A nanobody against a Microviridae nonstructural protein

The nanobody covers a helix, the face of the neighbouring strands and the loop that follows the helix on its target, a nonstructural protein from unclassified Microviridae. Structures and outcomes here all come from computation, and none has been measured.

Target sequence: MKKSIVVVKDTAARVFGTPFIVQAVAQAVRSLRDEVNSKEATSDLARHPDDFELYEIGSFDEDTGVITPAPEPIIVCRAKDLREAL

Starting nanobody: QVQLVESGGGLVQAGGSLRLSCAASGRTSSLYAMGWFRQAPGKERESVAAIELIFGFTHYADSVKGRFTISRDNSKNTVYLQMNSLKPEDTAVYYCAAGTDKLSLNEEYYDYWGQGTQVTVSS

Predicted complex (target, then binder):
Amino acid sequence: MKKSIVVVKDTAARVFGTPFIVQAVAQAVRSLRDEVNSKEATSDLARHPDDFELYEIGSFDEDTGVITPAPEPIIVCRAKDLREAL
Amino acid sequence: QVQLVESGGGLVQAGGSLRLSCAASGRTSSLYAMGWFRQAPGKERESVAAIELIFGFTHYADSVKGRFTISRDNSKNTVYLQMNSLKPEDTAVYYCAAGTDKLSLNEEYYDYWGQGTQVTVSS
Repeated sequence: MKKSIVVVKDTAARVFGTPFIVQAVAQAVRSLRDEVNSKEATSDLARHPDDFELYEIGSFDEDTGVITPAPEPIIVCRAKDLREAL
Repeated sequence: QVQLVESGGGLVQAGGSLRLSCAASGRTSSLYAMGWFRQAPGKERESVAAIELIFGFTHYADSVKGRFTISRDNSKNTVYLQMNSLKPEDTAVYYCAAGTDKLSLNEEYYDYWGQGTQVTVSS
């Protein structure tokens, strides 16, 4: 079974954060959307969504233990685009 | 389908520290968030902290900010609550909760609950 490797980039600091393995990229998008729209959130991502982007950087095969990197990071979404109108 | 077991509660002097643990077992792959709630005698249950299991985003109730830290282990099956600078008003039964839908301090989003662990802070 292949899982996705995703990472959040802080574009203001020009650095990628800790990579995470997710069952589907959609789970990562959901997590960012929930955080950006939460009244309870205090993270930098929630306060400054213009500065954060989600990337897929590869896959992990649970059957073989092999990581396959993407040739380059693939943008999935920008956190600012996940904001809901209130 | 998901069982939650709290540990680490006990009696502590004011100003002291405790670390609570909550281990999840069963069908944990669908879990999205876990949190800590507490209920003191004669009071309604209130939120303490919550953590999201994808990226580790955290939310805290105002009453515990700066004193309590929620975290998780690498397996995402165990969460911790580090409680520092404890006060007598922190005395309560602490419940671990887990849900599949949303990171929130609102208990309505949590479907699975532990039995609770007693924390008593003496003056």

Numbering is sequential along each chain, without an antibody scheme. At the start, the binder's Y32 in CDR1 rests on target R30 and S31 and hydrogen-bonds to D34. CDR2 reaches across the strands, helix and loop, with its E52 hydrogen-bonded to target S31, while CDR3 meets target R30 and E40. Each round makes one mutation in the template, the best design so far, and is compared with it.

Round 1. What does D101Y in CDR3 do? Prediction: affinity stays about the same. The binder's aspartate forms a salt bridge and a backbone hydrogen bond with target R30, whereas tyrosine only grazes it. These bonds seem to add little in the starting design, which remains the template.

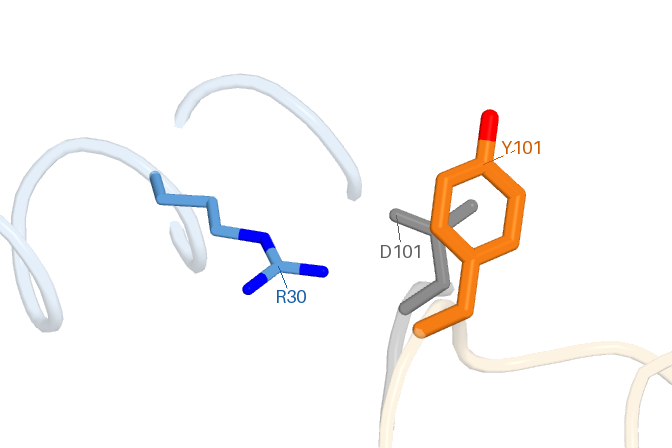
D101Y beside target R30, with the old side chain gray, the new one orange and target residues blue. Here and below, any dashes link polar atoms that lie close in one sampled model; the discussion ignores those that don't recur across predictions.

Round 2. How does T100D, one position earlier, fare? Prediction: it is expected neither to help nor to hurt. Threonine hardly reaches target R30, and the aspartate variant gains a backbone hydrogen bond to it. The new negative charge forms no salt bridge, and the mutation is not kept.

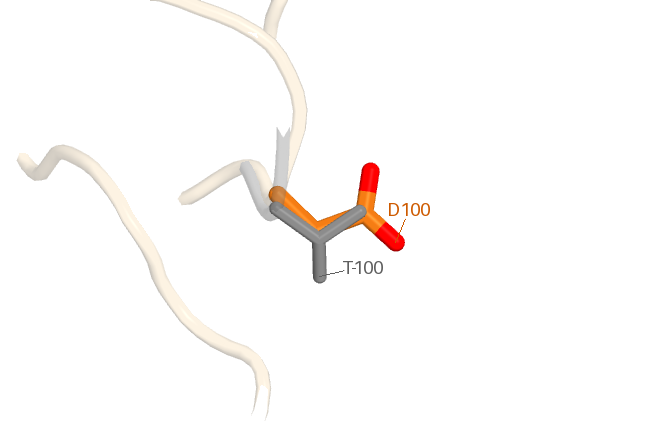
T100D, with no target residue close enough to be drawn.

Round 3. What follows from D101E, which lengthens the acidic side chain? Prediction: binding is essentially unchanged. Glutamate retains the backbone hydrogen bond to target R30 but loses the salt bridge, again suggesting that this charge pair is dispensable. The template keeps D101.

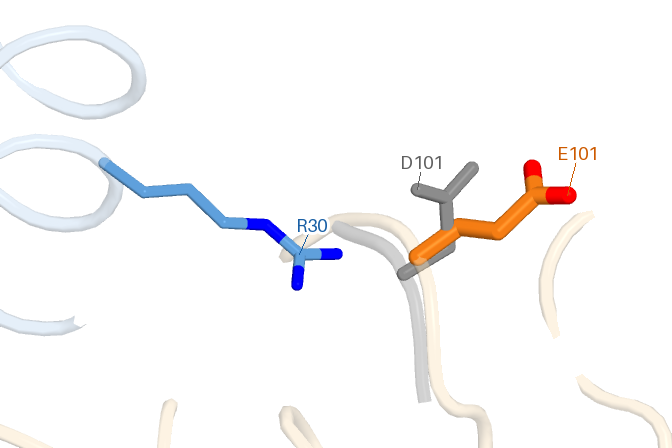
D101E beside target R30.

Round 4. What happens with F57P in CDR2? Prediction: the variant binds far more weakly. The binder's phenylalanine lies against target L32, E35 and S43, while the proline variant cannot be placed reliably on the target. Proline removes the aromatic ring and constrains the backbone, and either could be responsible. F57 stays.

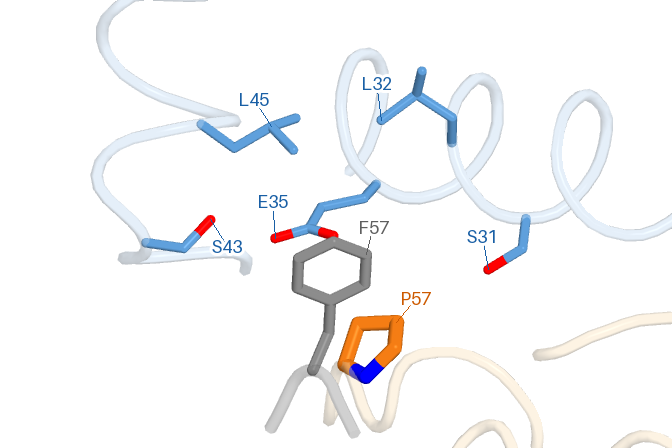
F57P with target S31, L32, E35, S43 and L45.

Round 5. How does T100N compare with the template? Prediction: affinity is about level. Asparagine, like threonine, only brushes target R30. The salt bridge between binder D101 and R30 also disappears, at no evident cost, and the template is unchanged.

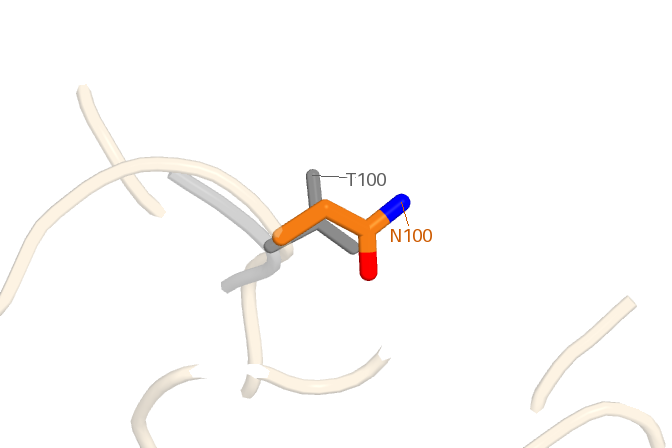
T100N, with no target residue near enough to show.

Round 6. What is the effect of H59R in CDR2? Prediction: the variant binds far more tightly. Histidine hydrogen-bonds to target E35 and E40, and arginine turns those contacts into salt bridges, adds a hydrogen bond to S38 and still rests against E40 and A41. A long, positively charged side chain plausibly suits this acidic patch. H59R enters the template.

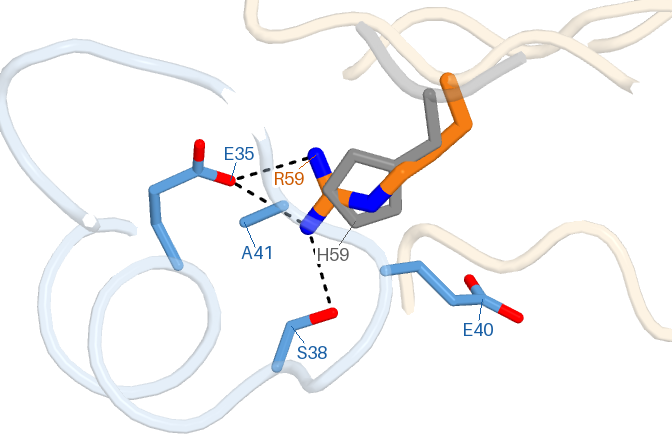
H59R with target E35, S38, E40 and A41.

Round 7. What does D101Y do in the new template? Prediction: it is expected to hurt. Here D101 holds target R30 through a backbone hydrogen bond alone, and tyrosine gives that up for a glancing contact. The same bond was lost harmlessly in round 1, so the contacts do not explain the difference. D101 is retained.

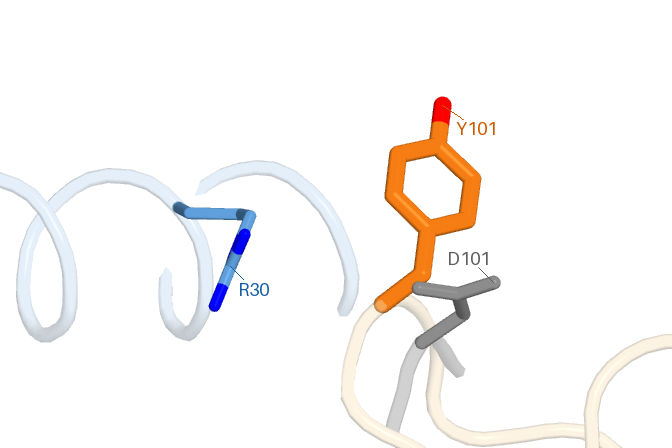
D101Y in the H59R template, beside target R30.

Round 8. How does F57H, with a different ring, fare? Prediction: affinity is far lower. Phenylalanine's packing against target L32, E35 and S43 gives way to a model with no trustworthy binding position. Histidine is smaller and more polar, so a ring alone seems insufficient next to the target's leucine. The mutation is dropped.

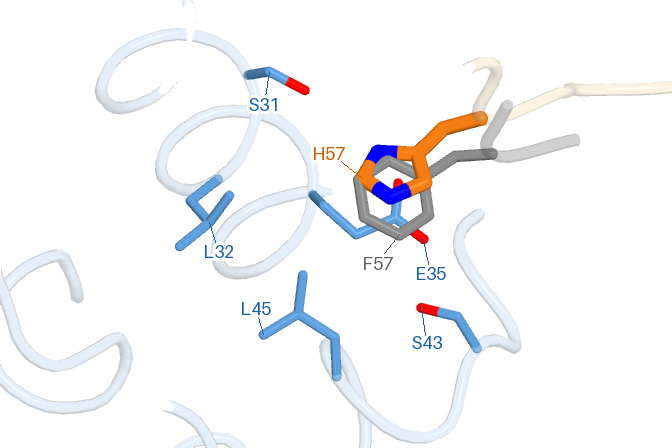
F57H with target S31, L32, E35, S43 and L45.

Round 9. What comes of I54M in CDR2? Prediction: binding is weaker. Isoleucine sits on target S31, whereas the longer methionine lies against V22, Q27 and A28, and neighbouring binder F55 loses touch with target V6. The new contacts apparently do not repay the loss of the original fit, so I54 stays.

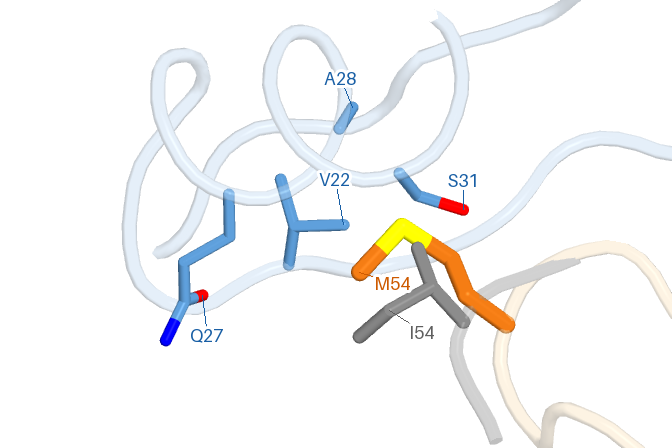
I54M with target V22, Q27, A28 and S31.

Round 10. What about D101L, which swaps an acid for a hydrophobic side chain? Prediction: there is no appreciable change in affinity. The backbone hydrogen bond to target R30 survives, and binder I54 picks up contact with target Q27. Position 101 does not appear to need a charge, but the template stays as it is.

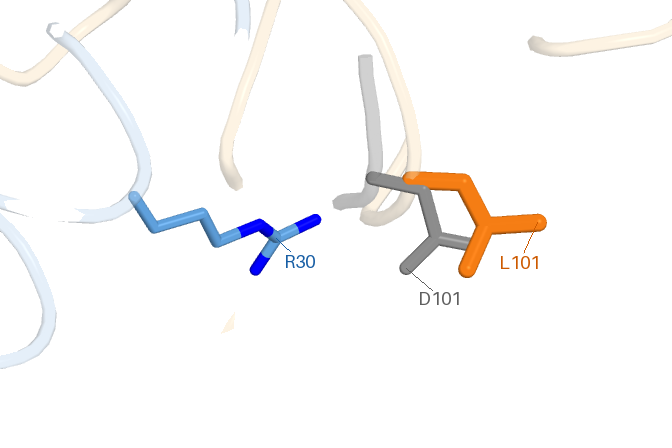
D101L beside target R30.

Round 11. How does R59I affect binding? Prediction: it is expected to hurt greatly. Isoleucine still leans on target E40, but the salt bridges to E35 and E40, the hydrogen bond to S38 and the contact with A41 all go. This template probably relies on arginine to engage the acidic patch, and R59 is kept.

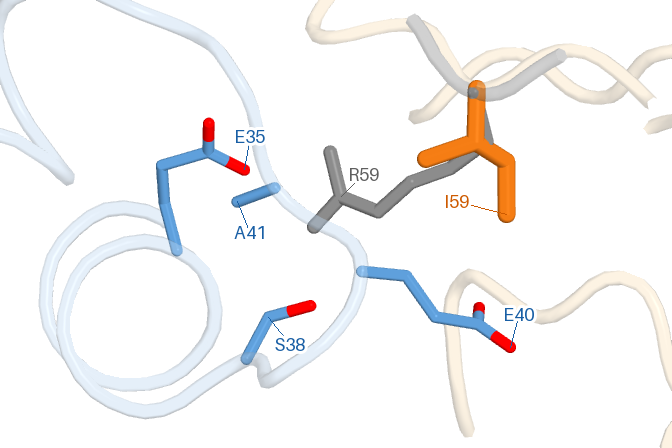
R59I with target E35, S38, E40 and A41.

Round 12. What does F55W in CDR2 bring? Prediction: affinity is lower. Phenylalanine nestles among target V6, V8, F20, A28, S31 and L32. Tryptophan leaves S31 and additionally reaches target V7 and L54. Elsewhere, binder I54 meets target Q27 and binder S104 hydrogen-bonds to target E40. Despite these gains, the larger ring may be too bulky for this mostly hydrophobic site, and it is not adopted.

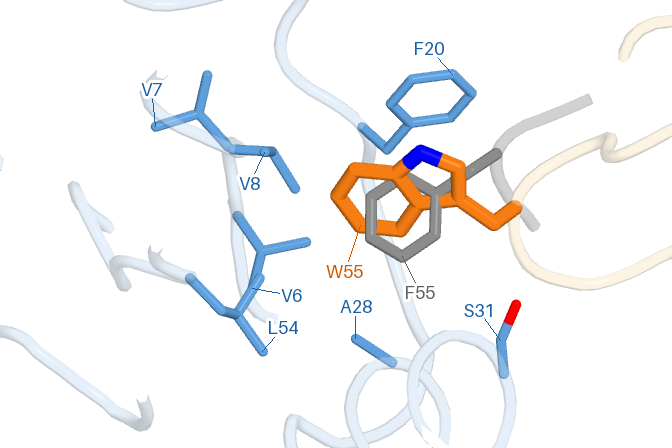
F55W with target V6, V7, V8, F20, A28, S31 and L54.

Round 13. What happens with L105S in CDR3? Prediction: it is expected to help. In this template leucine scarcely contacts target E40, whereas serine hydrogen-bonds to it through both backbone and side chain, and binder S104 joins in. A small hydroxyl-bearing residue is probably a better partner for a carboxylate than a hydrophobic one. L105S joins H59R in the template.

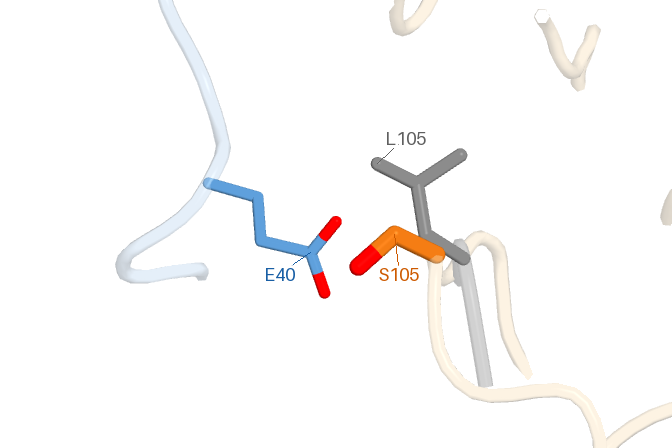
L105S beside target E40.

Round 14. How does I54L, a swap between isomers, fare? Prediction: the variant binds more weakly. Leucine trades isoleucine's contact with target S31 for V22 and A28. Methionine shifted in much the same way, which suggests that isoleucine's branch close to the backbone helps it sit on the helix. The template keeps I54.

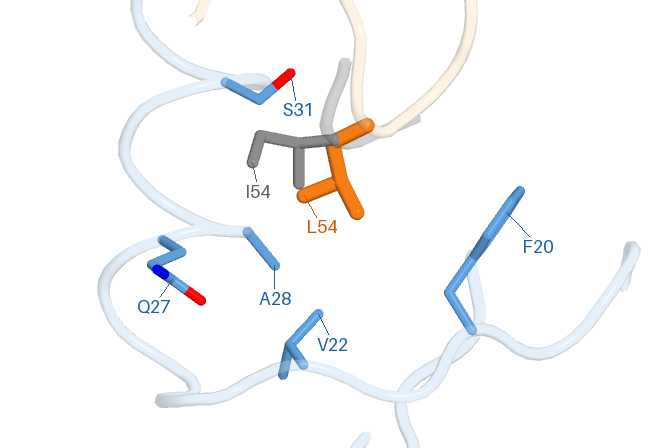
I54L with target F20, V22, Q27, A28 and S31.

Round 15. What is the effect of F57K? Prediction: binding is far weaker. The ring that covers target L32, E35 and S43 is gone, and the model cannot settle on a placement for the lysine variant. Although target E35 is acidic, a positive charge seems no substitute for a broad hydrophobic face. F57 remains.

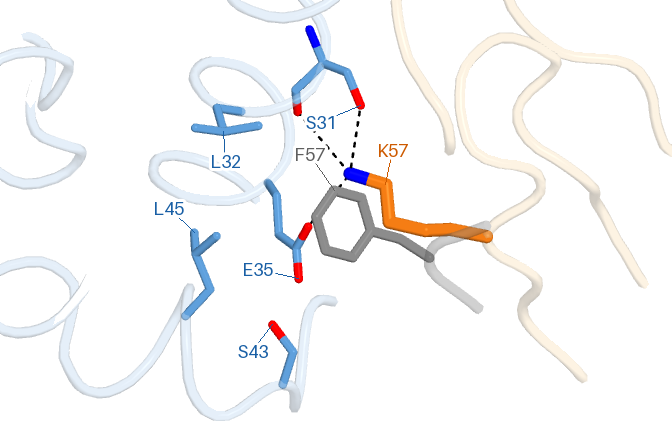
F57K with target S31, L32, E35, S43 and L45.

Round 16. What does R59I do in the template carrying S105? Prediction: affinity barely moves. Arginine here has a salt bridge to target E35, a hydrogen bond to S38 and packing against E40 and A41, while isoleucine only rests on E40. Arginine's salt bridge to E40 is already absent, and binder S104 and S105 bond to that residue, which may explain the contrast with round 11. With no gain, R59 stays.

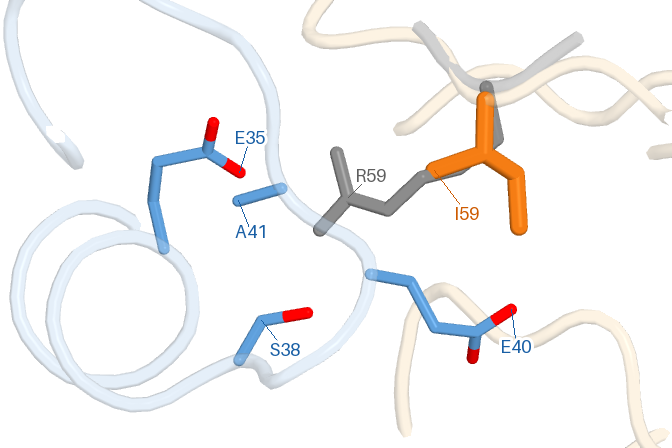
R59I in the H59R/L105S template, with target E35, S38, E40 and A41.

Round 17. What follows from L103N in CDR3? Prediction: it is expected to hurt. Leucine makes only a glancing contact with target E35, as asparagine does with E40, but binder S104 loses its hydrogen bond to E40. Leucine may therefore act indirectly by shaping the loop, and it is retained.

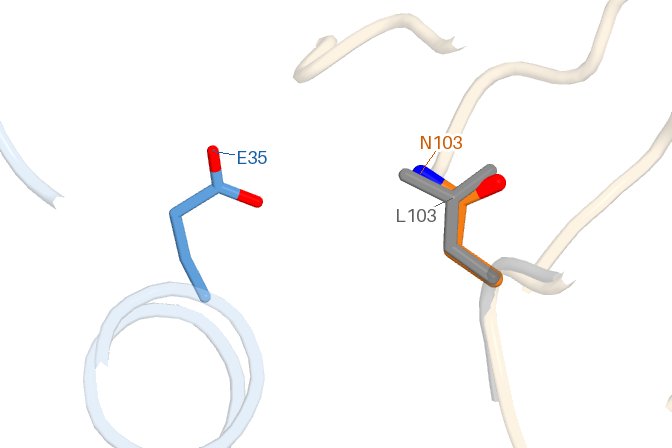
L103N beside target E35.

Round 18. How does F55L compare with the template? Prediction: affinity is higher. Leucine gives up phenylalanine's contacts with target V6 and V8 but keeps F20, A28, S31 and L32, and binder F57 gains contact with target L45. Taken with the tryptophan result, this suggests that a smaller hydrophobic side chain lets CDR2 settle better against the helix. F55L is kept.

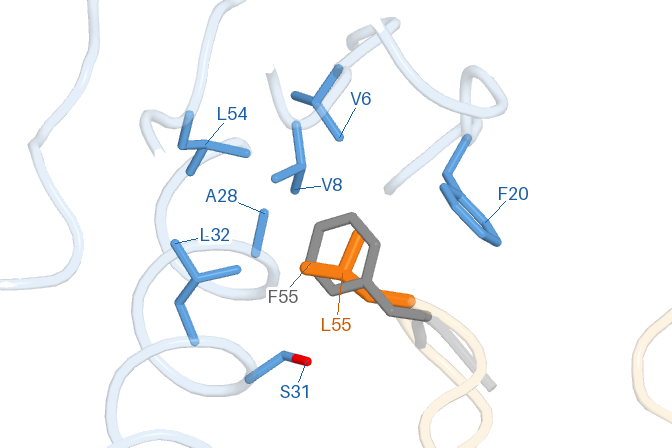
F55L with target V6, V8, F20, A28, S31, L32 and L54.

The best design overall is F55L/H59R/L105S. It is predicted to bind far more tightly than the starting nanobody, and its interface is modelled with confidence.

Final nanobody: QVQLVESGGGLVQAGGSLRLSCAASGRTSSLYAMGWFRQAPGKERESVAAIELILGFTRYADSVKGRFTISRDNSKNTVYLQMNSLKPEDTAVYYCAAGTDKLSSNEEYYDYWGQGTQVTVSS

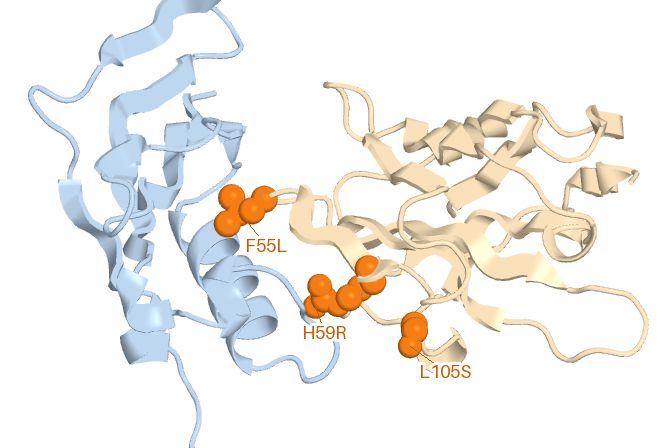
The final complex, with the target pale blue, the binder pale orange and the side chains that differ from the start as orange spheres.

On the hydrophobic part of this target, the predictions favor a well-fitted CDR2: isoleucine at binder position 54 against target Q27 and S31, leucine at 55 against F20, A28, S31 and L32, and phenylalanine at 57 against L32, E35 and L45. They disfavor methionine or leucine at 54, tryptophan at 55 and, most strongly, proline, histidine or lysine at 57. Reaching more target residues is not in itself a benefit.

Around target E35, S38 and E40, the predictions favor hydrogen-bond donors: arginine at binder position 59 and serine at 105 alongside S104, with leucine rather than asparagine at 103. The arginine appears to matter much less once the serines engage E40. Near target R30, no mutation at binder position 100 or 101 raises predicted affinity, and tyrosine at 101 can lower it. Binder Y32 and E52 keep their hydrogen bonds to target D34 and S31, but their importance is untested.